# Nanobody design review: an AsnC/Lrp ligand-binding domain protein

The target is a transcription regulator AsnC/Lrp ligand binding domain-containing protein.

Target sequence: MVKAYVLIEMAAGHSGELVRRLRENANVRTMSRVTGPYDVIATIEDEDLNKVHNFVTSVIHSQDGVLRTTTSVVLEQ

Starting nanobody, numbered sequentially along the chain: EVQLVESGGGLVQPGRSLTLSCAASGFTISNYLMTWYRQAPGKQRELVAFIFEERPNYADSVKGRFTISRDNAKNSIYLQMNSLRPEDTALYYCAAIPMARGEYVVANEYWGQGTQVTVSS

Folding the sequences together gives this model.
């Protein structure tokens, strides 16, 4: 399993819907709305780095209003 | 040896202020997403604030009352907590998450042991 942190920039008014739709996804460990230059921070888990990439590019970026993401993959012991 | 050490917790009355500190050793915080989390007994750990590229972000529950800051020269971050409420009572954790804009970062995250904040009359 690989854990990743994703910072998400959203178009105005879209972050609530993103959180409601994705918080229940099995790969989403946490997902929180924030105030500041970023709108959402998420923690996701998947089997490997390629699957994390696919989740960000295919699942997160397919949501309305997603402008940009910044992702960190955590090396865990 | 990598460490994050939180300090500044304590018992305070509602409406008062505290400043938490988190000092890093064994790595330089400048390329990290620096974060404060908190956990009250029986509750899940929750995000409080983070700072990335010198820009702070806050959970709604603390916006306007708490201020996160970073001092790269002291290799430390701070959480100024004003207008404290009983619901702010928790163990506060500092975390460092490697992150860089435009890159896919693969590295270790680091967590401190926590510092207790208790707000009670």
């Amino acid at each position: 399993m690989v854990k990743a942190y994703v910072l998400i920039e959203m178009a105005a008014g879209h972050s609530g819907e993103l959180v409601r739709r994705l918080r229940e996804n099995a790969n989403v460990r946490t997902m929180s709305r924030v105030t500041g230059p970023y709108d959402v921070i998420a923690t996701i888990e998947d089997e490997d780095l390629n699957k994390v990439h696919n989740f960000v590019t295919s699942v997160i970026h397919s949501q309305d209003g997603v402008l940009r993401t910044t992702t960190s993959v955590v090396l865990e012991q | 040896e990598v460490q994050l050490v939180e300090s500044g917790g304590g018992l305070v009355q509602p409406g008062r202020s505290l400043t938490l500190s988190c000092a890093a050793s064994g790595f330089t915080i400048s390329n990290y997403l620096m974060t404060w989390y908190r956990q009250a007994p029986g509750k899940q750990r929750e995000l409080v604030a983070f700072i990335f590229e010198e820009r702070p972000n806050y959970a709604d529950s603390v916006k306007g009352r708490f201020t996160i800051s970073r001092d790269n020269a002291k290799n430390s971050i701070y959480l100024q907590m004003n207008s404290l409420r009983p619901e702010d009572t928790a163990l506060y954790y500092c975390a460092a998450i490697p992150m860089a804009r435009g890159e896919y970062v693969v590295a270790n995250e680091y967590w401190g042991q926590g510092t207790q904040v208790t707000v009670s009359s």

All structures and outcomes here are computed predictions, and none has been tested experimentally.

## N57S, E103D and N108K

In CDR2, N57 rests against target V34, G36 and Y38 and hydrogen-bonds to the Y38 backbone. In CDR3, E103 and N108 graze target T71 and L75, respectively. When these mutations are modeled, the complex is essentially unaffected, and the start remains the running best. S57 keeps only the V34 contact and binder D60 loses its bond to target T35, but a new backbone bond from binder V105 to target T71 may compensate.

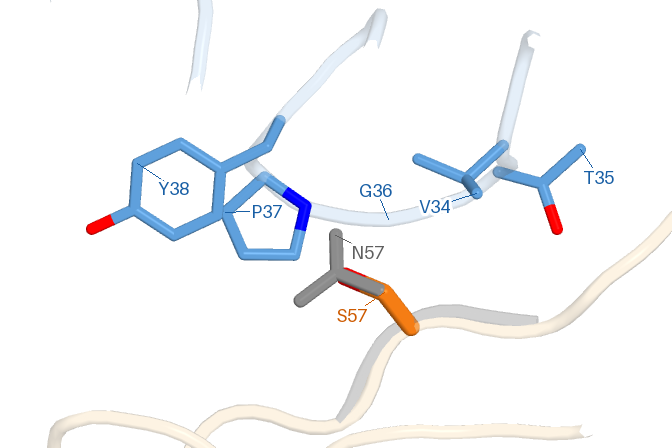
N57S beside target V34 to Y38, with the old side chain gray, the new one orange and target residues blue. Each close-up shows one of several predicted models, with close polar atoms joined by dashes; the description keeps to bonds found in a majority of the models.

## R55E and Y104R

R55 in CDR2 lies against target P37, while Y104 in CDR3 covers target H53, T71 and V73. The predicted verdict is greatly reduced binding. No reliable pose emerges, so contacts cannot show whether either charge change is responsible.

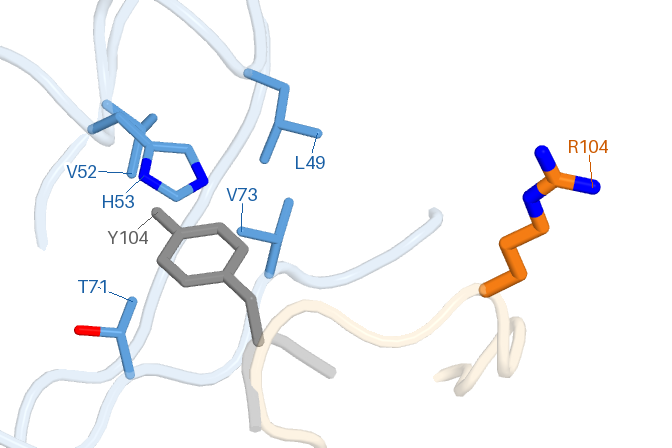
Y104R laid onto the earlier pose, near target H53, T71 and V73.

## N57S and N108K

This candidate again shortens N57, which touches target V34, G36 and Y38, and replaces N108 beside target L75. The predicted binding verdict is neutral. S57 retains only V34, K108 brushes target Q77, and binder A107 loses its backbone bond to target L75. The extra asparagine contacts appear dispensable.

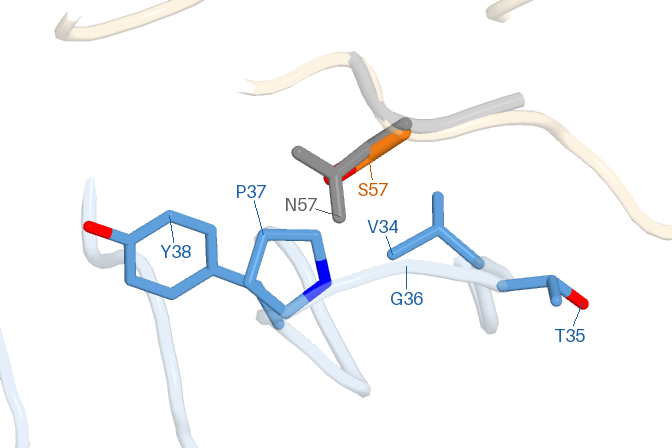
N57S beside target V34, G36 and Y38.

## F50V, I97W and Y104M

F50 in CDR2 sits among target L7, V34, Y38 and I41. In CDR3, I97 meets target Y5, and Y104 meets target H53, T71 and V73. The computed result for binding is a large loss relative to the running best. The candidate has no dependable pose. Shrinking F50 could leave a hydrophobic gap, and tryptophan could crowd Y5, but the effects are inseparable.

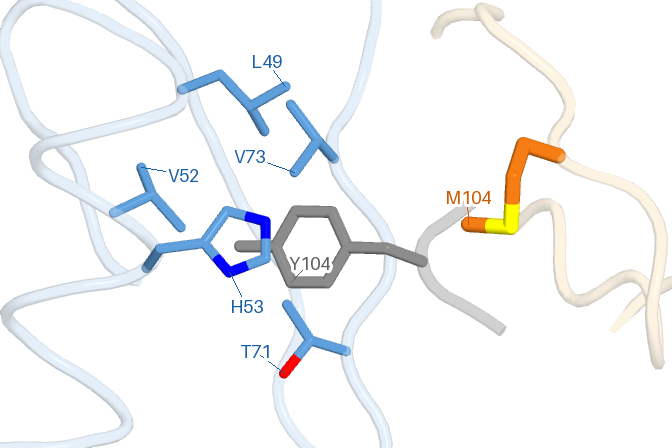
Y104M laid onto the earlier pose, near target H53, T71 and V73.

## N57S and Y104V

Both side chains shrink: N57 against target V34, G36 and Y38, and Y104 against target H53, T71 and V73. Predicted binding verdict: improved, making this the running best.

S57 touches V34, and V104 touches only T71. Binder V106 gains contact with target V73, and the binder's Y58 backbone adds a bond to target T35 as D60 loses its own. Smaller residues may let both loops settle closer. N57S appears in two neutral candidates, which points toward Y104V without isolating it.

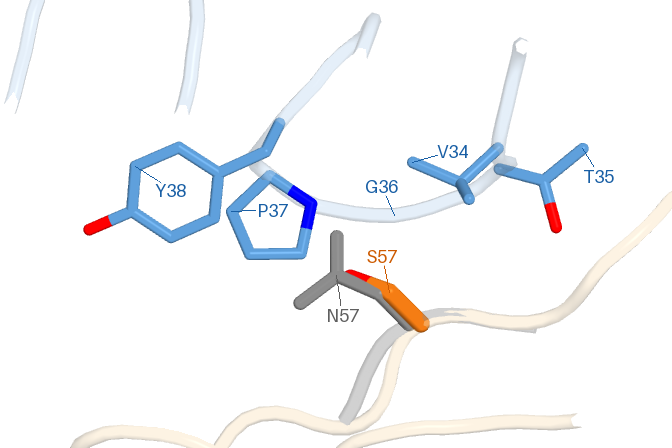
N57S with the target loop from V34 to Y38.

## S57R and V105I

S57 touches target V34, and V105 pairs its backbone with target T71 and V73. The modeled binding outlook is likely negative. R57 reaches target P37 and forms a salt bridge with target D39, while I105 keeps the backbone bonds. However, binder R55 leaves P37 and binder V106 leaves V73, so the new bridge may not repay the lost packing.

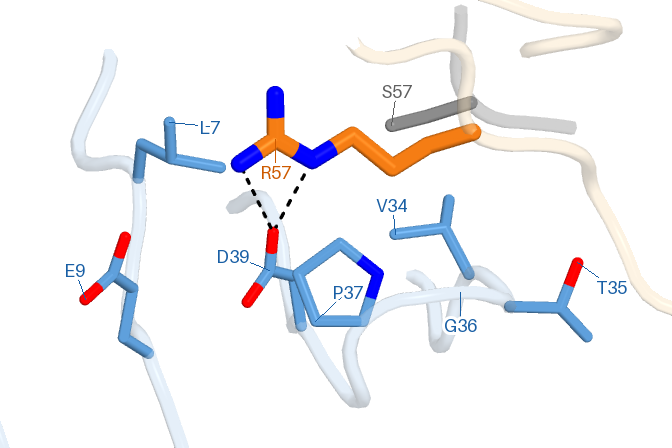
S57R near target V34, P37 and D39.

## F52R and Y58T

In CDR2, F52 lies on target L7 and Y38, and Y58 holds target T35 through its backbone. When the pair is modeled, the complex is destabilized. T58 preserves those bonds, whereas R52 trades its packing for a hydrogen bond to Y38. Binder A107 also loses its bond to target L75. Reduced hydrophobic cover is a plausible cause.

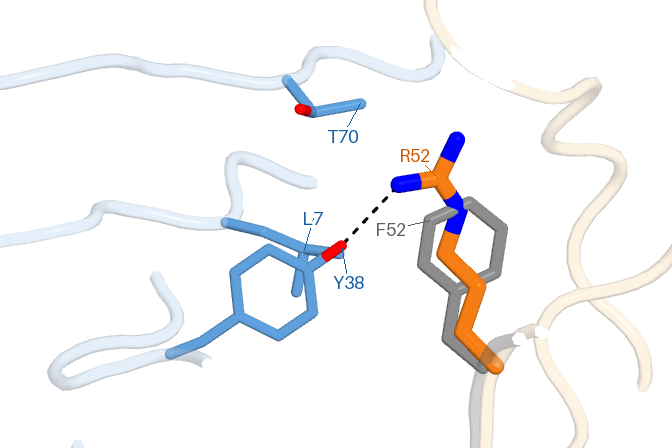
F52R near target L7, Y38 and T70.

## I29L, A100S and E103D

I29 in CDR1 makes no lasting target contact, while A100 and E103 skim target T70 and T71. The verdict is essentially unchanged predicted binding, and the mutations are not kept. The new residues remain just as peripheral, which probably explains the tolerance.

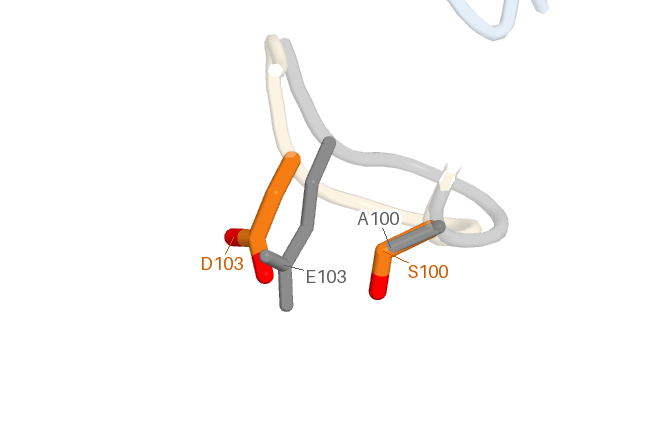
E103D and A100S, with no target residue close enough to draw.

## S57I, I97L and Y110R

S57 contacts target V34 and I97 contacts target Y5, while Y110 in CDR3 has no steady partner on the target. Looking at this trio, the predicted binding verdict is strongly unfavorable. No trustworthy pose results, leaving the cause unresolved.

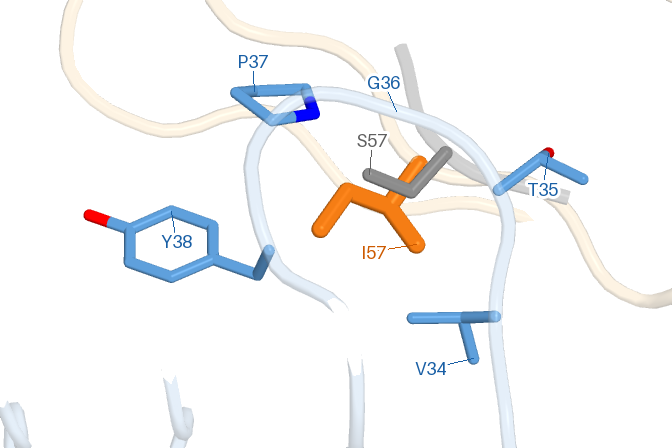
S57I beside target V34 to Y38.

## E103D, V104T and V105Y

E103 grazes target T71, V104 rests on it, and V105 makes backbone bonds to target T71 and V73. Modeled binding shows a loss relative to the running best. D103 and T104 disengage, Y105 only brushes V73, and binder A107 loses its bond to target L75, although binder V106 gains target L49. A polar residue at 104 or a bulky one at 105 may disturb the strand pairing.

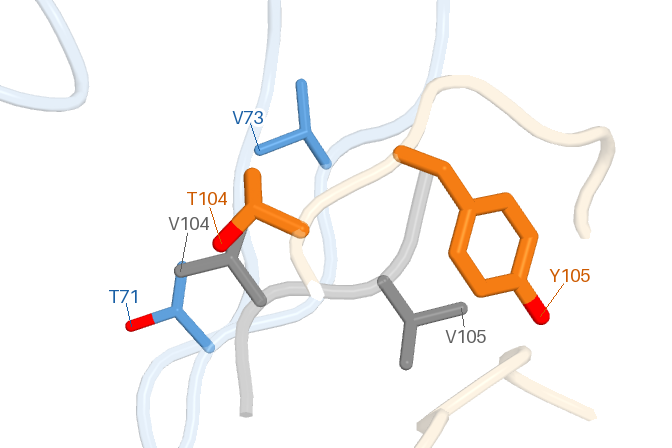
V105Y and V104T near target T71 and V73.

## E53D, I97L and Y110F

E53 in CDR2 just reaches target Y38, I97 lies on target Y5, and Y110 has no regular target contact. Computed binding verdict: worsened. D53 drops its faint contact, L97 still meets Y5, and F110 stays uninvolved. These small differences do not explain the loss.

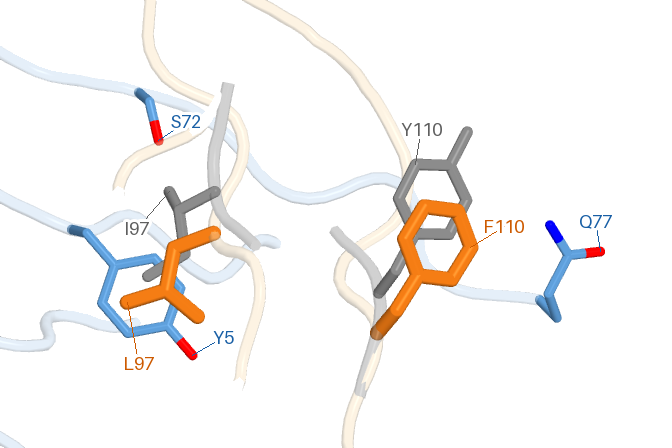
I97L and Y110F with target Y5, S72 and Q77.

## F50D, R55G and A59S

F50 covers target L7, V34, Y38 and I41, R55 meets target P37, and A59 skims target R33 and V34. The predicted binding outlook for these CDR2 mutations is strongly negative. The candidate finds no convincing pose. Burying a carboxylate in a hydrophobic patch is probably costly, though glycine could also loosen the loop.

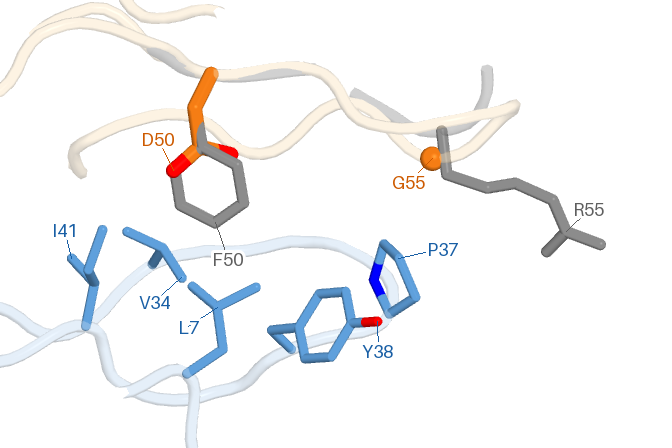
F50D and R55G laid onto the earlier pose, near target L7, V34, P37, Y38 and I41.

## R55I, S57A and Y110L

R55 and S57 touch target P37 and V34, respectively, and Y110 lacks a stable target contact. When this set is modeled, the complex is destabilized. I55 and A57 keep the same partners and L110 gains none, so the contacts offer no explanation.

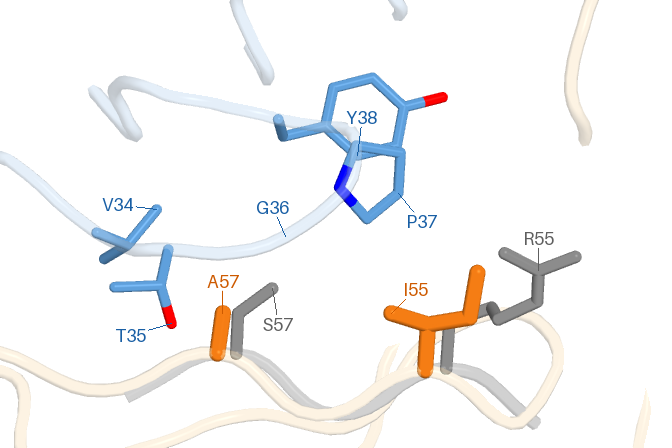
S57A and R55I beside target V34 to Y38.

## F52S and I97V

These mutations trim F52, on target L7 and Y38, and I97, on target Y5. The verdict is sharply reduced predicted binding. No pose is reliable, but removing nonpolar surface from two loops at once may leave too little to seat the binder.

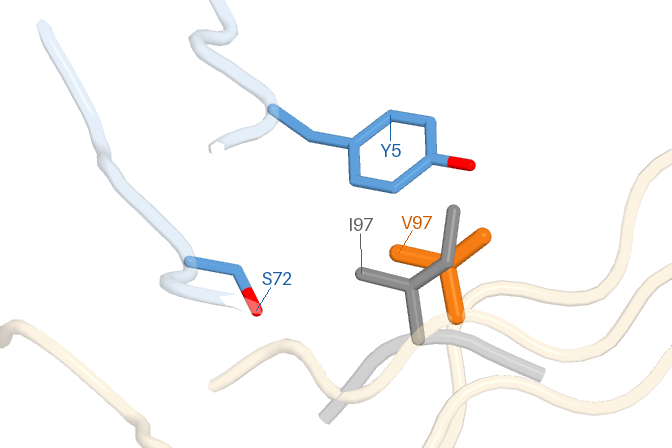
I97V near target Y5 and S72.

## I97F, P98S and A107M

I97 meets target Y5, the P98 backbone bonds to target S72, and A107 pairs with the backbone of target V73 and L75. For this CDR3 combination, the computed binding verdict is very unfavorable. The binder's placement becomes uncertain. Added bulk or the loss of proline's rigidity could distort the loop.

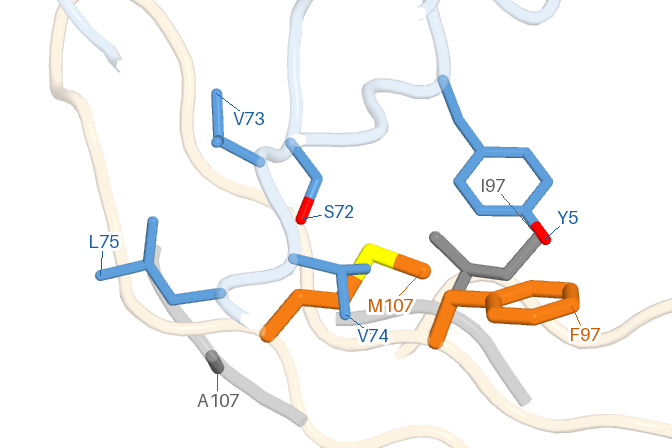
A107M and I97F near target Y5 and S72 to L75.

## V106F and Y110N

V106 sits against target V73 and L75, while Y110 has no persistent target contact. Predicted binding falls below that of the running best. F106 adds target L49, binder S57 gains a bond to the target T35 backbone, and N110 stays uninvolved. Added contacts do not account for a loss; Y110 may instead matter to the nanobody's own structure.

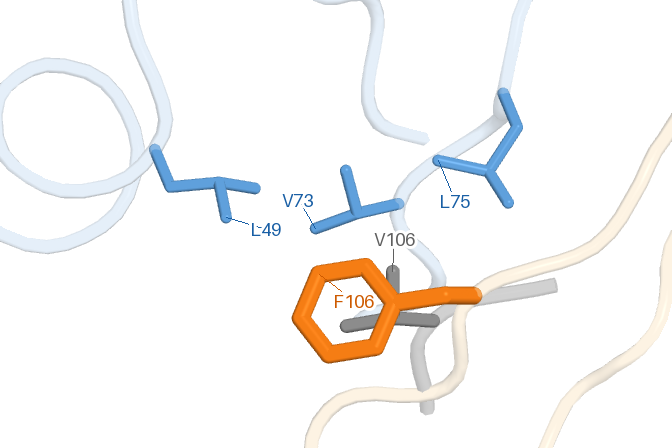
V106F near target L49, V73 and L75.

## R55K, A100S and N108K

R55 leans on target P37, A100 grazes target T70, and N108 grazes target L75 and Q77. Modeled binding verdict: improved, and all three mutations join the running best. Each new residue keeps the same partners, and binder Y58 loses its extra bond to target T35, so the contacts leave the gain unexplained.

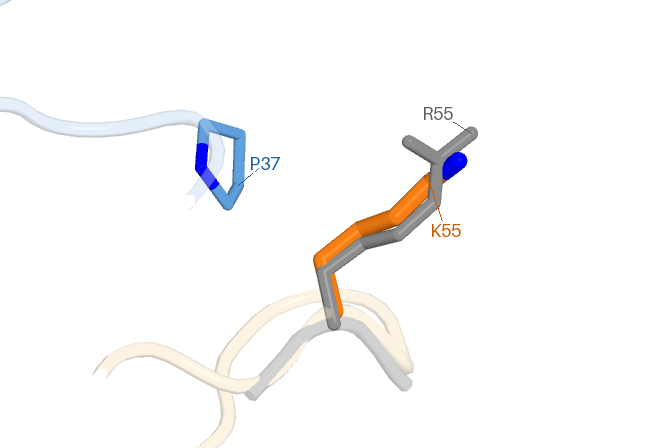
R55K beside target P37.

## Y32L, M34T and E103D

Binder Y32 and M34 in CDR1 make no steady target contact, and E103 only skims target T71. The predicted binding outlook is likely positive, and this candidate becomes the running best.

D103 now pairs its backbone with T71. Binder I97 adds target S72 and V74, and binder M99 adds T71, while binder V106 leaves target V73. L32 and T34 remain outside the interface. Since E103D accompanies no gain in earlier candidates, the CDR1 mutations may help seat CDR3 indirectly.

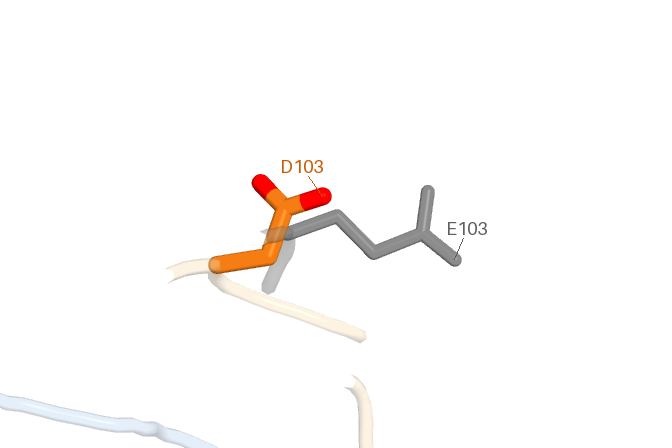
E103D, with no target residue close enough to draw.

## I97L, S100T and A107Y

I97 now touches target Y5, S72 and V74, S100 brushes target T70, and A107 pairs with the target V73 backbone. When these mutations are modeled, the complex is greatly destabilized. The replacements keep those contacts, but backbone bonds vanish between binder G102 and target T70, and from binder D103 and V105 to target T71. Altered side-chain shape or bulk probably pries this stretch away.

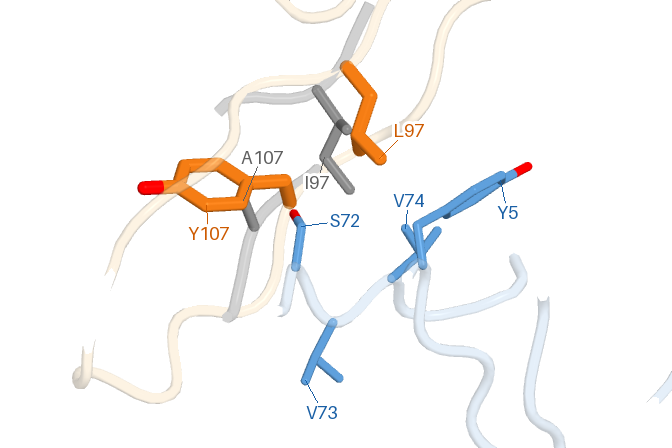
I97L and A107Y near target Y5, S72, V73 and V74.

## The overall best design and what the target wants

The best design carries Y32L, M34T, R55K, N57S, A100S, E103D, Y104V and N108K. It is predicted to bind far better than the start, with a confidently modeled interface.

Final sequence: EVQLVESGGGLVQPGRSLTLSCAASGFTISNLLTTWYRQAPGKQRELVAFIFEEKPSYADSVKGRFTISRDNAKNSIYLQMNSLRPEDTALYYCAAIPMSRGDVVVAKEYWGQGTQVTVSS

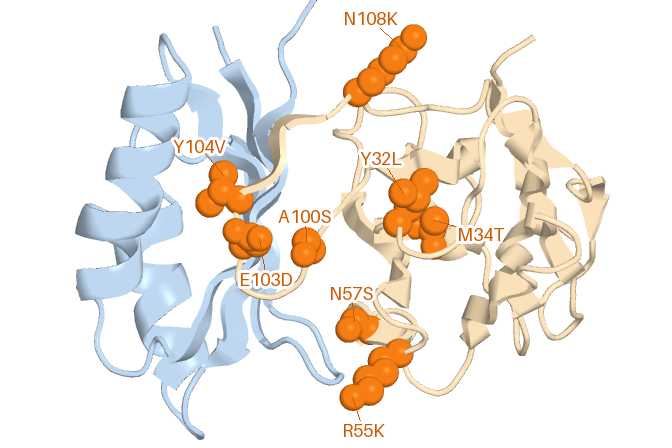
The final complex, with the target pale blue, the binder pale orange and side chains that differ from the start as orange spheres.

The predictions favor a CDR3 that hydrogen-bonds along target T70 to V73 through the backbones of binder P98, G102, D103, V105 and A107. Compact side chains suit this stretch, with valines at 104 to 106 and alanine at 107. Binder I97 and M99 supply nonpolar packing around target Y5 and S72. Binder R101 and E109, never varied, form salt bridges with target E9 and K3.

In CDR2, the predictions favor aromatic F50 and F52 over target L7 and Y38, a positively charged residue at 55 beside target P37, and serine at 57 beside target V34. The binder's Y58 backbone holds target T35.

They disfavor small or charged replacements for those phenylalanines and added bulk along the paired CDR3 strand. Every candidate that changes binder I97 or Y110 also fares worse, although neither is ever mutated alone. Preserving the backbone pairing and hydrophobic cover appears more useful than adding an isolated side-chain contact.